# A nanobody against a Rhabditida Ribosomal_L12 domain-containing protein

Target sequence: MMPAGMMMAAQAPAASSSDGAKEEASDVPQKMTFSVKLTKFDDAKKIALIKEIRSAVPGLNLVQAKKFVETAPVVVKEDMGKAEAEEMKAALEKAGATIEIV

Starting nanobody (VHH) sequence: QVQLVESGGGLAQAGGSLRLSCAASGRTSSLKTEAWFRQPPGKEREFVAAGIWRNDLTYYADSVKGRFTISRDNAKNTVYLQMNSLKPEDTAVYYCAASTEATLPGERRYDYWGQGTQVTVSS

The site on this Ribosomal_L12 domain-containing protein has two adjoining parts. The binder's CDR2 loop meets a helix bearing target Gln64, Lys67, Phe68 and Thr71, along with the loop around target Pro58. CDR3 lies along a strand running from target Val74 to Asp79, hydrophobic at one end and acidic at the other.

Numbering is sequential along each chain, with no antibody scheme, and residues belong to the binder unless identified as the target's. All structures and binding effects here are computed, not measured. Each trial is compared with the reference, the best design so far, which is initially the starting nanobody.

## The target strand and its neighbouring loops

Trial 1 makes p.Ile52Leu + p.Thr103Leu + p.Glu107Pro, and this variant is predicted to be a weaker binder than the reference. Ile52 originally rests against target Thr71, and Thr103 against target Val75. Both lose their β-branched shape, which may alter the fit, but the variant cannot be placed reliably enough to tell.

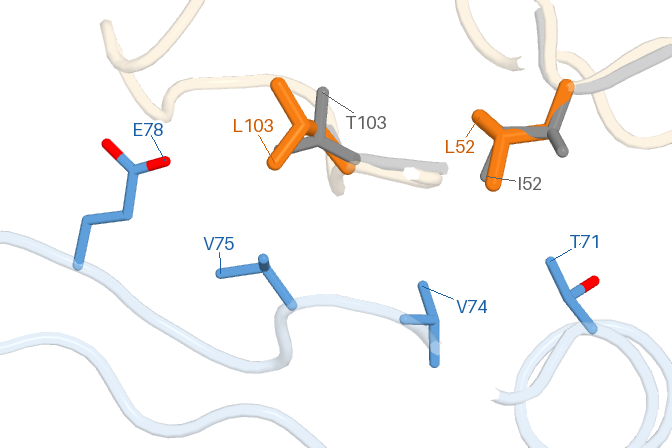
The changes p.Thr103Leu and p.Ile52Leu near target Thr71, Val74, Val75 and Glu78, with old side chains gray, new ones orange and target residues blue. In every panel, a dashed line is a polar contact in that particular model; only those that persist from model to model count as bonds in the text.

In trial 2, the binder undergoes p.Glu34Met + p.Pro105Tyr + p.Arg109Ser, and its complex is predicted to form far more readily. Arg109 gives up packing with target Val75 and Glu78 and a salt bridge to the latter. Ser109 instead hydrogen-bonds to that glutamate through both backbone and side chain, and Arg108 now packs against it too. Tyr105 lightly touches target Ala56 to Pro58, Val76 and Lys77, whereas proline only grazes target Glu78. Position 34 has no steady contact in either form. A small polar residue at 109 may let CDR3 settle more closely, though the effects cannot be separated. All three changes enter the reference.

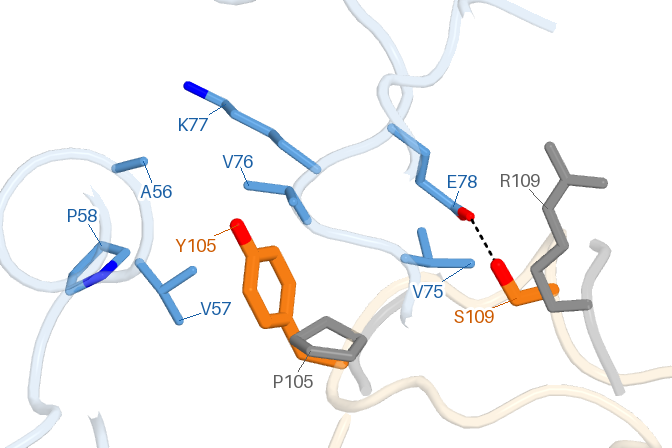
The changes p.Arg109Ser and p.Pro105Tyr, with target Ala56 to Pro58 and Val75 to Glu78.

Trial 3, p.Glu101Ile + p.Thr103Gly + p.Arg108Lys in the binder, greatly weakens predicted binding. In the reference, Glu101 pairs with target Lys37, Thr103 covers target Val75, and Arg108 links target Thr33, Glu78 and Asp79. The variant has no dependable pose, but removing a charge, a packing side chain and a guanidinium group plausibly undermines CDR3's hold.

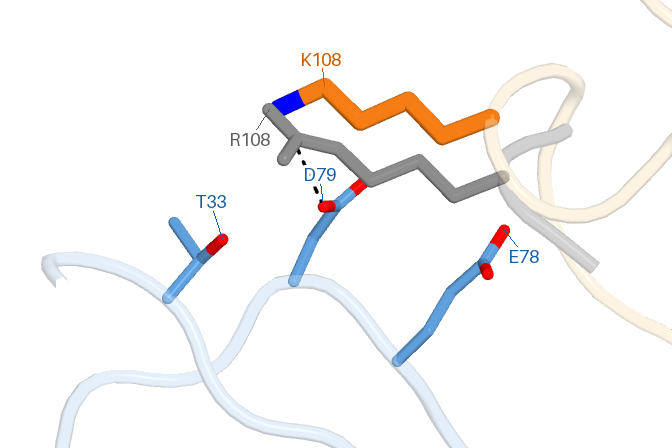
The change p.Arg108Lys beside target Thr33, Glu78 and Asp79.

Given p.Tyr59Gln + p.Gly106Ala in trial 4, the binder is expected to bind far worse. Tyr59 lies against target Val57, Pro58 and Leu60 and hydrogen-bonds to the proline's backbone, while glutamine only skims this loop. Ala106 gains packing with target Val75 and Glu78, yet Ser109 loses its bonds to that glutamate. A new contact can thus coincide with the loss of a neighbouring one.

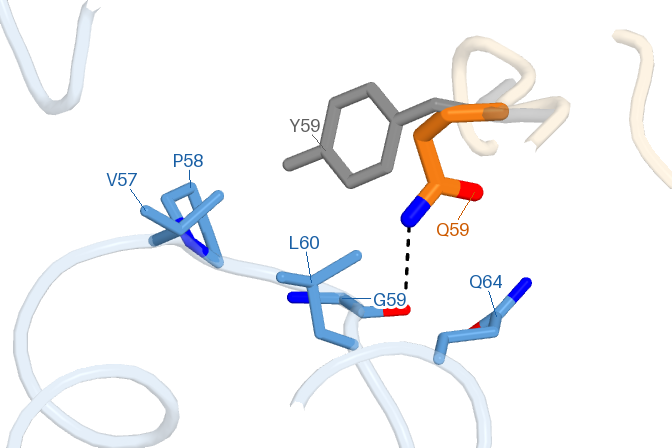
The change p.Tyr59Gln beside target Val57 to Leu60 and Gln64.

Against the reference, the p.Thr103Ser + p.Glu107Arg + p.Arg108Ser variant of trial 5 is computed to be much the weaker binder. Ser103 still meets target Val75, but Arg107 lacks the backbone bond that Glu107 makes to target Glu78. Ser108 bonds to that glutamate without reaching target Thr33 or Asp79. Arginine moved one position along apparently cannot replace the lost salt bridge.

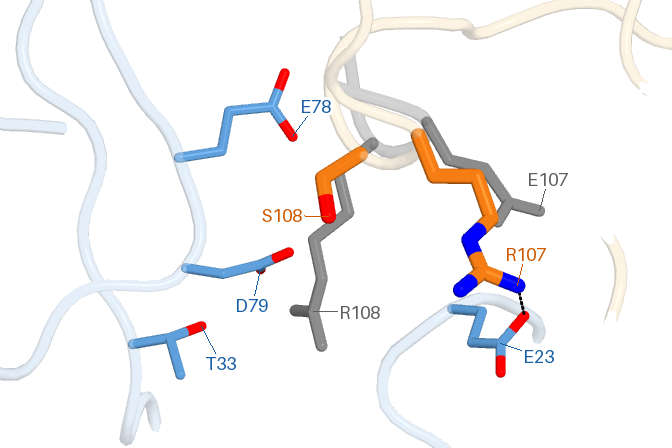
The changes p.Arg108Ser and p.Glu107Arg, with target Glu23, Thr33, Glu78 and Asp79.

## The helix end and the acidic patch

With p.Asn55Gly + p.Arg108Tyr + p.Ser109Gly, in trial 6, the complex is expected to form far less readily. The replaced side chains supply hydrogen bonds across the site: Asn55 to target Lys67 and Thr71, Arg108 to target Thr33, and Ser109 to target Glu78. Both loops may lose their footing, although no trustworthy arrangement emerges to confirm this.

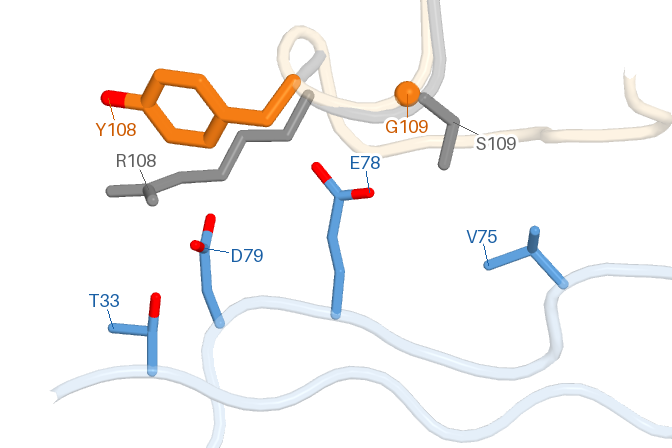
The changes p.Arg108Tyr and p.Ser109Gly, laid onto the reference pose near target Thr33, Val75, Glu78 and Asp79.

Trial 7, p.Arg54Lys + p.Glu107Pro, strengthens predicted binding. Lys54, like the arginine it replaces, only brushes target Glu70 and Thr71, and Pro107 gives up a backbone bond to target Glu78. The contacts do not explain the gain. Proline may stiffen CDR3 in a useful shape, though its presence in trial 1 shows that it guarantees nothing. Both changes are carried forward.

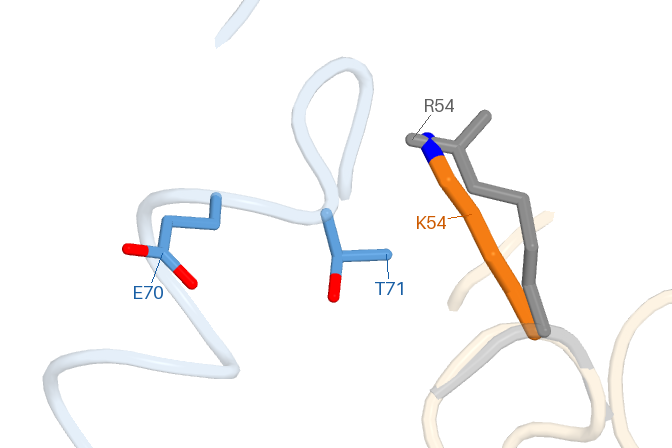
The change p.Arg54Lys beside target Glu70 and Thr71.

If the binder receives p.Asp56Glu + p.Ala102Thr + p.Leu104Asn, as in trial 8, it is predicted to bind far worse. Asp56 is peripheral, but Ala102 sits against target Val74 and pairs backbones with target Val75, while Leu104 meets target Phe68. The new geometry is uncertain; a polar amide is probably a poor substitute for leucine beside an aromatic ring.

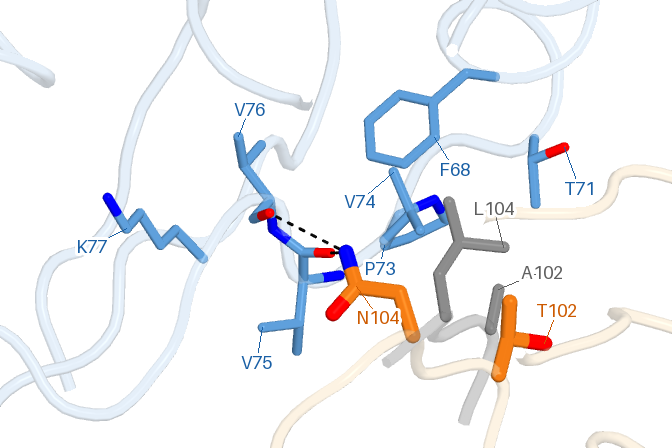
The changes p.Ala102Thr and p.Leu104Asn, with target Phe68, Thr71 and Pro73 to Lys77.

Trial 9 makes p.Asp56Val + p.Glu101Val + p.Arg108Lys, modelled as a much weaker binder than the reference. Positions 56 and 101 remain marginal contacts. Lys108 keeps the salt bridge to target Asp79 but loses packing there and the hydrogen bond to target Thr33. Charge alone may therefore be insufficient: arginine's broad guanidinium group can serve several partners at once.

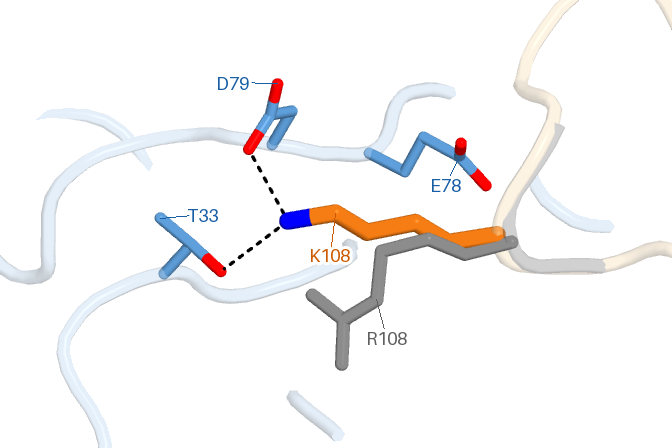
The change p.Arg108Lys among target Thr33, Glu78 and Asp79.

After p.Asp56Gly + p.Leu104Tyr + p.Arg108Leu in trial 10, the complex is predicted to form far less readily. Leucine cannot reproduce Arg108's polar bonds to target Thr33 and Asp79, and tyrosine may be too bulky for Leu104's place beside target Phe68. Without a reliable pose, both explanations remain inferences.

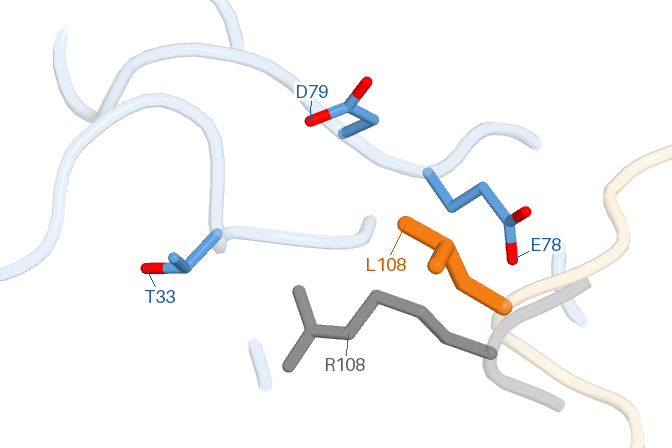
The change p.Arg108Leu beside target Thr33, Glu78 and Asp79.

## The helix face and the strand edge

Trial 11, p.Asn55Glu + p.Tyr59Ala + p.Gly106His, sharply weakens computed binding. Glutamate cannot donate a side-chain hydrogen bond to the target Lys67 backbone as Asn55 does, and alanine removes the ring lying against target Val57 and Leu60. Histidine also adds bulk near target Glu78. How this variant would sit is unresolved.

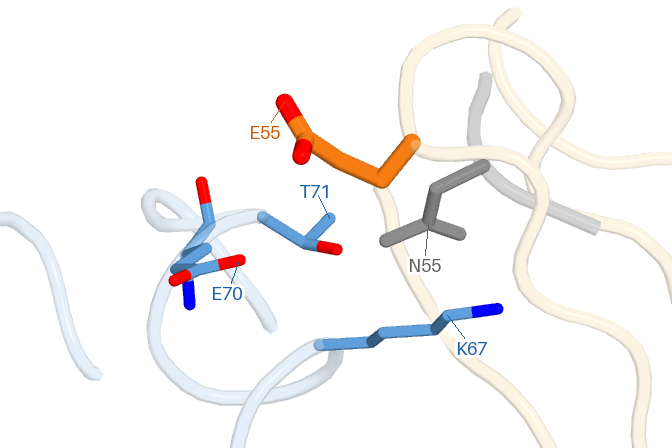
The change p.Asn55Glu beside target Lys67, Glu70 and Thr71.

Given p.Lys54Arg + p.Ser109Leu in trial 12, the binder is expected to bind much worse. Arg54 gains hydrogen bonds to the backbone of target Thr71 and Ala72. However, Leu109 trades serine's bonds with target Glu78 for packing against target Val75, while Arg108 and Leu57 lose packing with target Glu78 and Lys67, respectively. These losses appear to outweigh the added bonds.

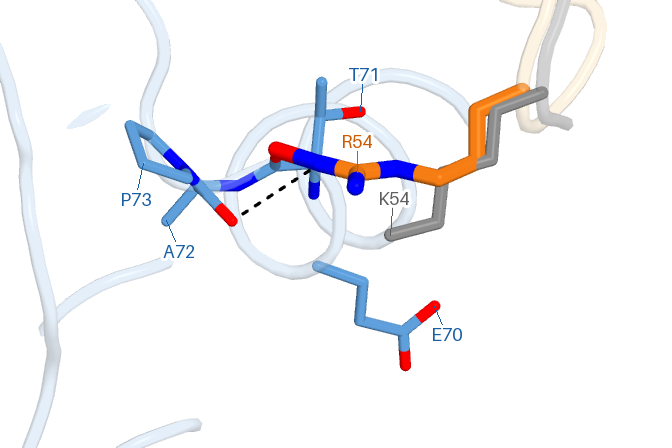
The change p.Lys54Arg beside target Glu70 to Pro73.

Relative to the reference, the p.Leu57Met + p.Ala102Ser variant of trial 13 is predicted to be far weaker. Met57 retains leucine's contacts with target Gln64, Lys67 and Phe68 and adds target Leu60. Ser102 keeps alanine's contacts, so no lost interaction explains the result. Methionine's flexibility or a hydroxyl beside target Val74 might carry a cost.

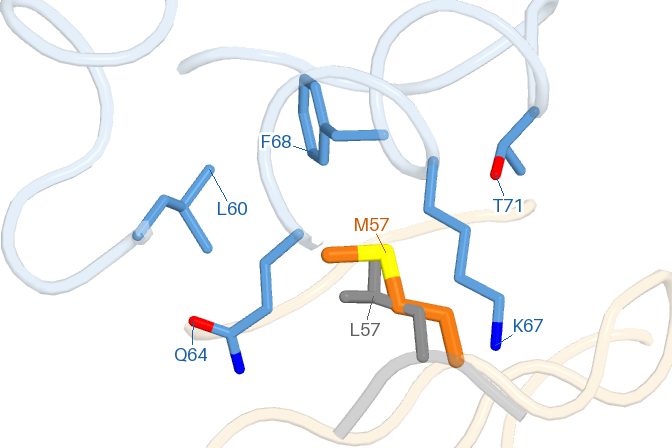
The change p.Leu57Met among target Leu60, Gln64, Lys67, Phe68 and Thr71.

When the binder undergoes p.Leu57Trp + p.Ser109Gln in trial 14, its complex is expected to form much less readily. Tryptophan may overfill Leu57's place on the target helix, and glutamine may be too long to copy serine's bonds to target Glu78. The variant's placement is too uncertain to check either idea.

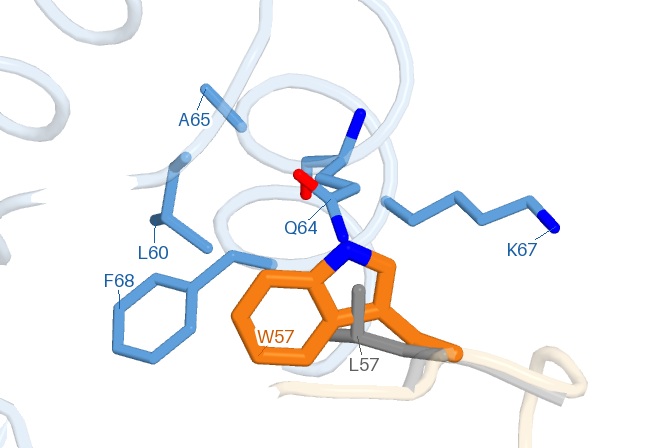
The change p.Leu57Trp, laid onto the reference pose near target Leu60, Gln64, Lys67 and Phe68.

## CDR3 along the strand

Trial 15, p.Tyr105Thr + p.Ser109Arg, weakens predicted binding. Thr105 loses tyrosine's light contacts and only grazes target Glu78. Arg109 lies against that glutamate without serine's hydrogen bonds, and Arg108 loses its packing and backbone bond there. Gly106 gains a backbone bond to the same residue, apparently too little to compensate.

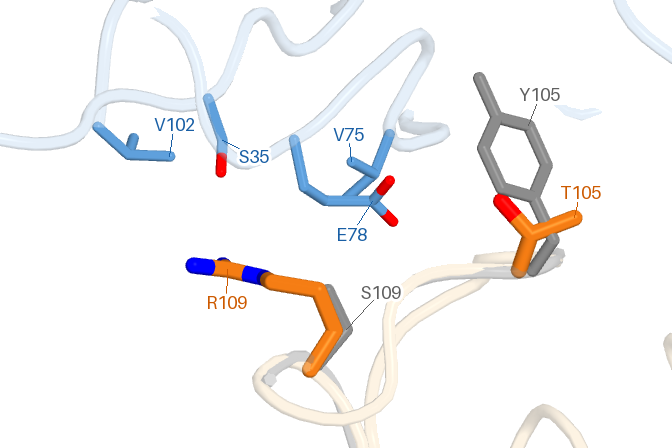
The changes p.Ser109Arg and p.Tyr105Thr near target Ser35, Val75, Glu78 and Val102, with the old binder laid onto the new pose.

With p.Leu104Val + p.Gly106Asn in trial 16, the binder is predicted to bind far worse. Valine may fall short of target Phe68, which Leu104 reaches, and asparagine may crowd the loop near target Glu78. No convincing pose is available, but crowding would also fit the alanine and histidine variants at 106.

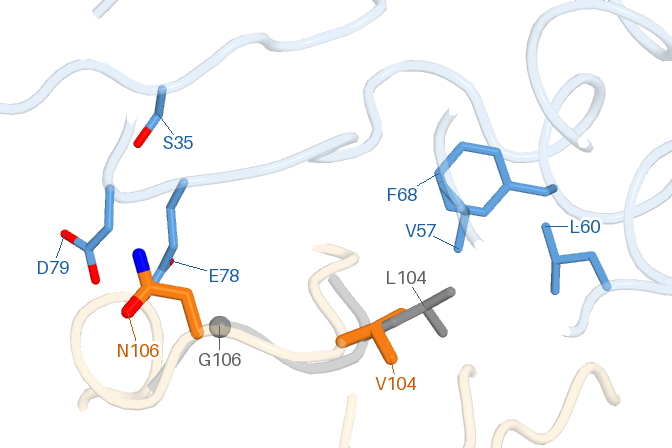
The changes p.Leu104Val and p.Gly106Asn, laid onto the reference pose near target Val57, Leu60, Phe68, Glu78 and Asp79.

Trial 17 makes p.Thr58Ser + p.Ala102Ser + p.Ser109Arg, computed to be a much weaker binder than the reference. Ser58 preserves the backbone bond to target Gln64, and Ser102 preserves the strand pairing. Arg109 leans on target Val75 and lacks serine's bonds to target Glu78, a plausible contributor to the decline. New contacts from Lys54 to target Thr71 and Ala72 do not rescue the variant.

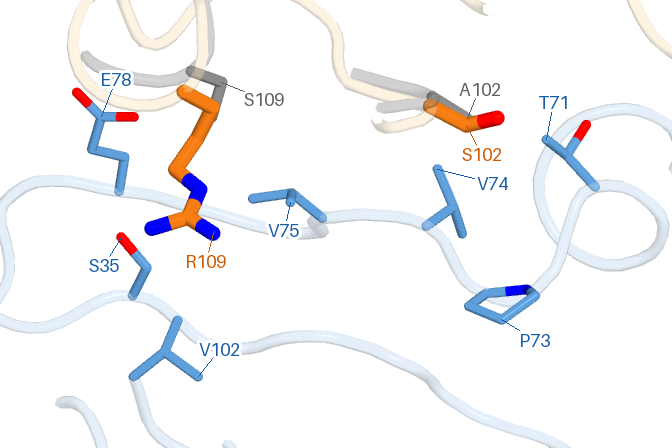
The changes p.Ala102Ser and p.Ser109Arg, with target Thr71, Pro73 to Val75 and Glu78.

After p.Glu101Ser + p.Tyr105His + p.Ser109Gly in trial 18, the complex is expected to form far less readily. Positions 101 and 105 lose even their light contacts. Gly109 merely grazes target Glu78, and Arg108 no longer packs there. Small size alone seems insufficient at 109, which suggests a role for serine's hydroxyl.

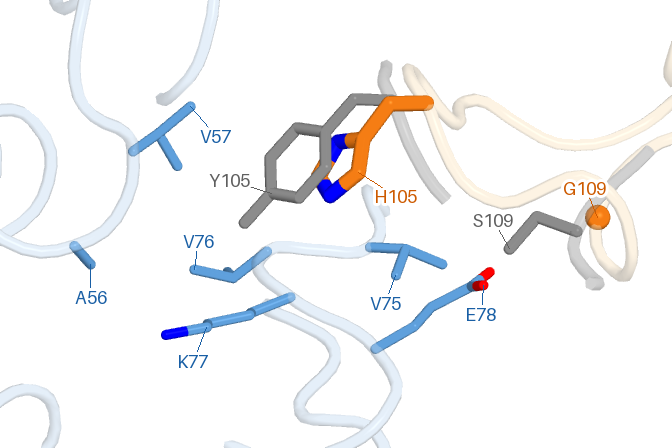
The changes p.Tyr105His and p.Ser109Gly, with target Ala56, Val57 and Val75 to Glu78.

Given p.Ala102Val + p.Pro107Glu in trial 19, the binder is predicted to bind worse. Val102 keeps the strand pairing and reaches target Thr71, while Glu107 regains its backbone bond to target Glu78. Yet Ile52 loses its packing against target Thr71, and Asn55 its hydrogen bond there. The larger side chain at 102 may be displacing CDR2 from a shared partner.

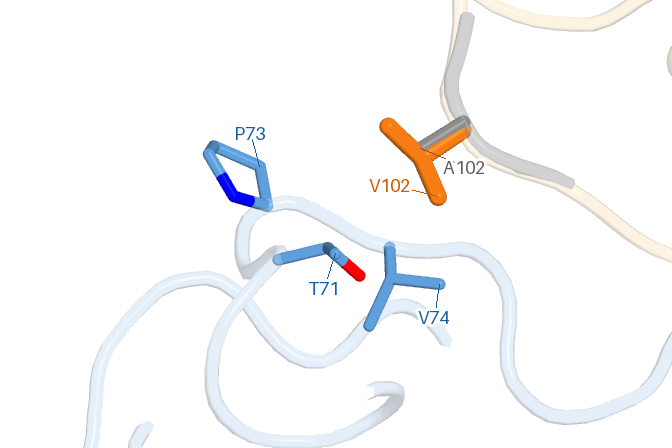
The change p.Ala102Val beside target Thr71, Pro73 and Val74.

## The whole interface

The best design is the reference established in trial 7, carrying p.Glu34Met + p.Arg54Lys + p.Pro105Tyr + p.Glu107Pro + p.Arg109Ser. It is predicted to bind far better than the starting nanobody, with moderate confidence in the modelled interface.

Final sequence: QVQLVESGGGLAQAGGSLRLSCAASGRTSSLKTMAWFRQPPGKEREFVAAGIWKNDLTYYADSVKGRFTISRDNAKNTVYLQMNSLKPEDTAVYYCAASTEATLYGPRSYDYWGQGTQVTVSS

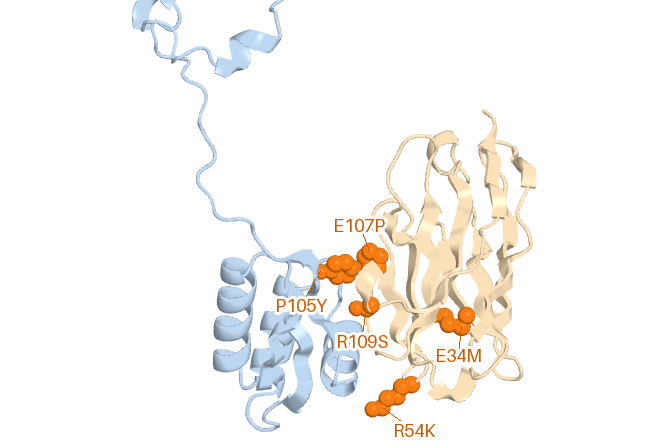
The final complex, with the target pale blue, the binder pale orange and side chains that differ from the start as orange spheres.

At the target's acidic Glu78 and Asp79, the predictions favor arginine at binder position 108, which also reaches target Thr33, and a small hydrogen-bonding serine at 109. Along target Val74 and Val75, they favor a compact, nonpolar Ala102 with its backbone paired to the strand, and Thr103 for packing. Target Phe68 is best served by medium-sized aliphatic side chains, Leu57 and Leu104. Ile52 and the amide of Asn55 hold target Thr71, the Thr58 backbone bonds to target Gln64, and aromatic Tyr59 covers the adjoining loop. Met34, Lys54, Tyr105 and Pro107 accompany the gains but make little or no direct contact.

The predictions disfavor variants that replace Arg108, Ser109 or Tyr59, enlarge Ala102 or Gly106, or alter the leucines at 57 and 104. Because every trial combines changes, each single-position preference is an inference. Overall, the predictions favor preserving the hydrogen bonds around target Glu78 and Thr71 over adding contacts at their expense.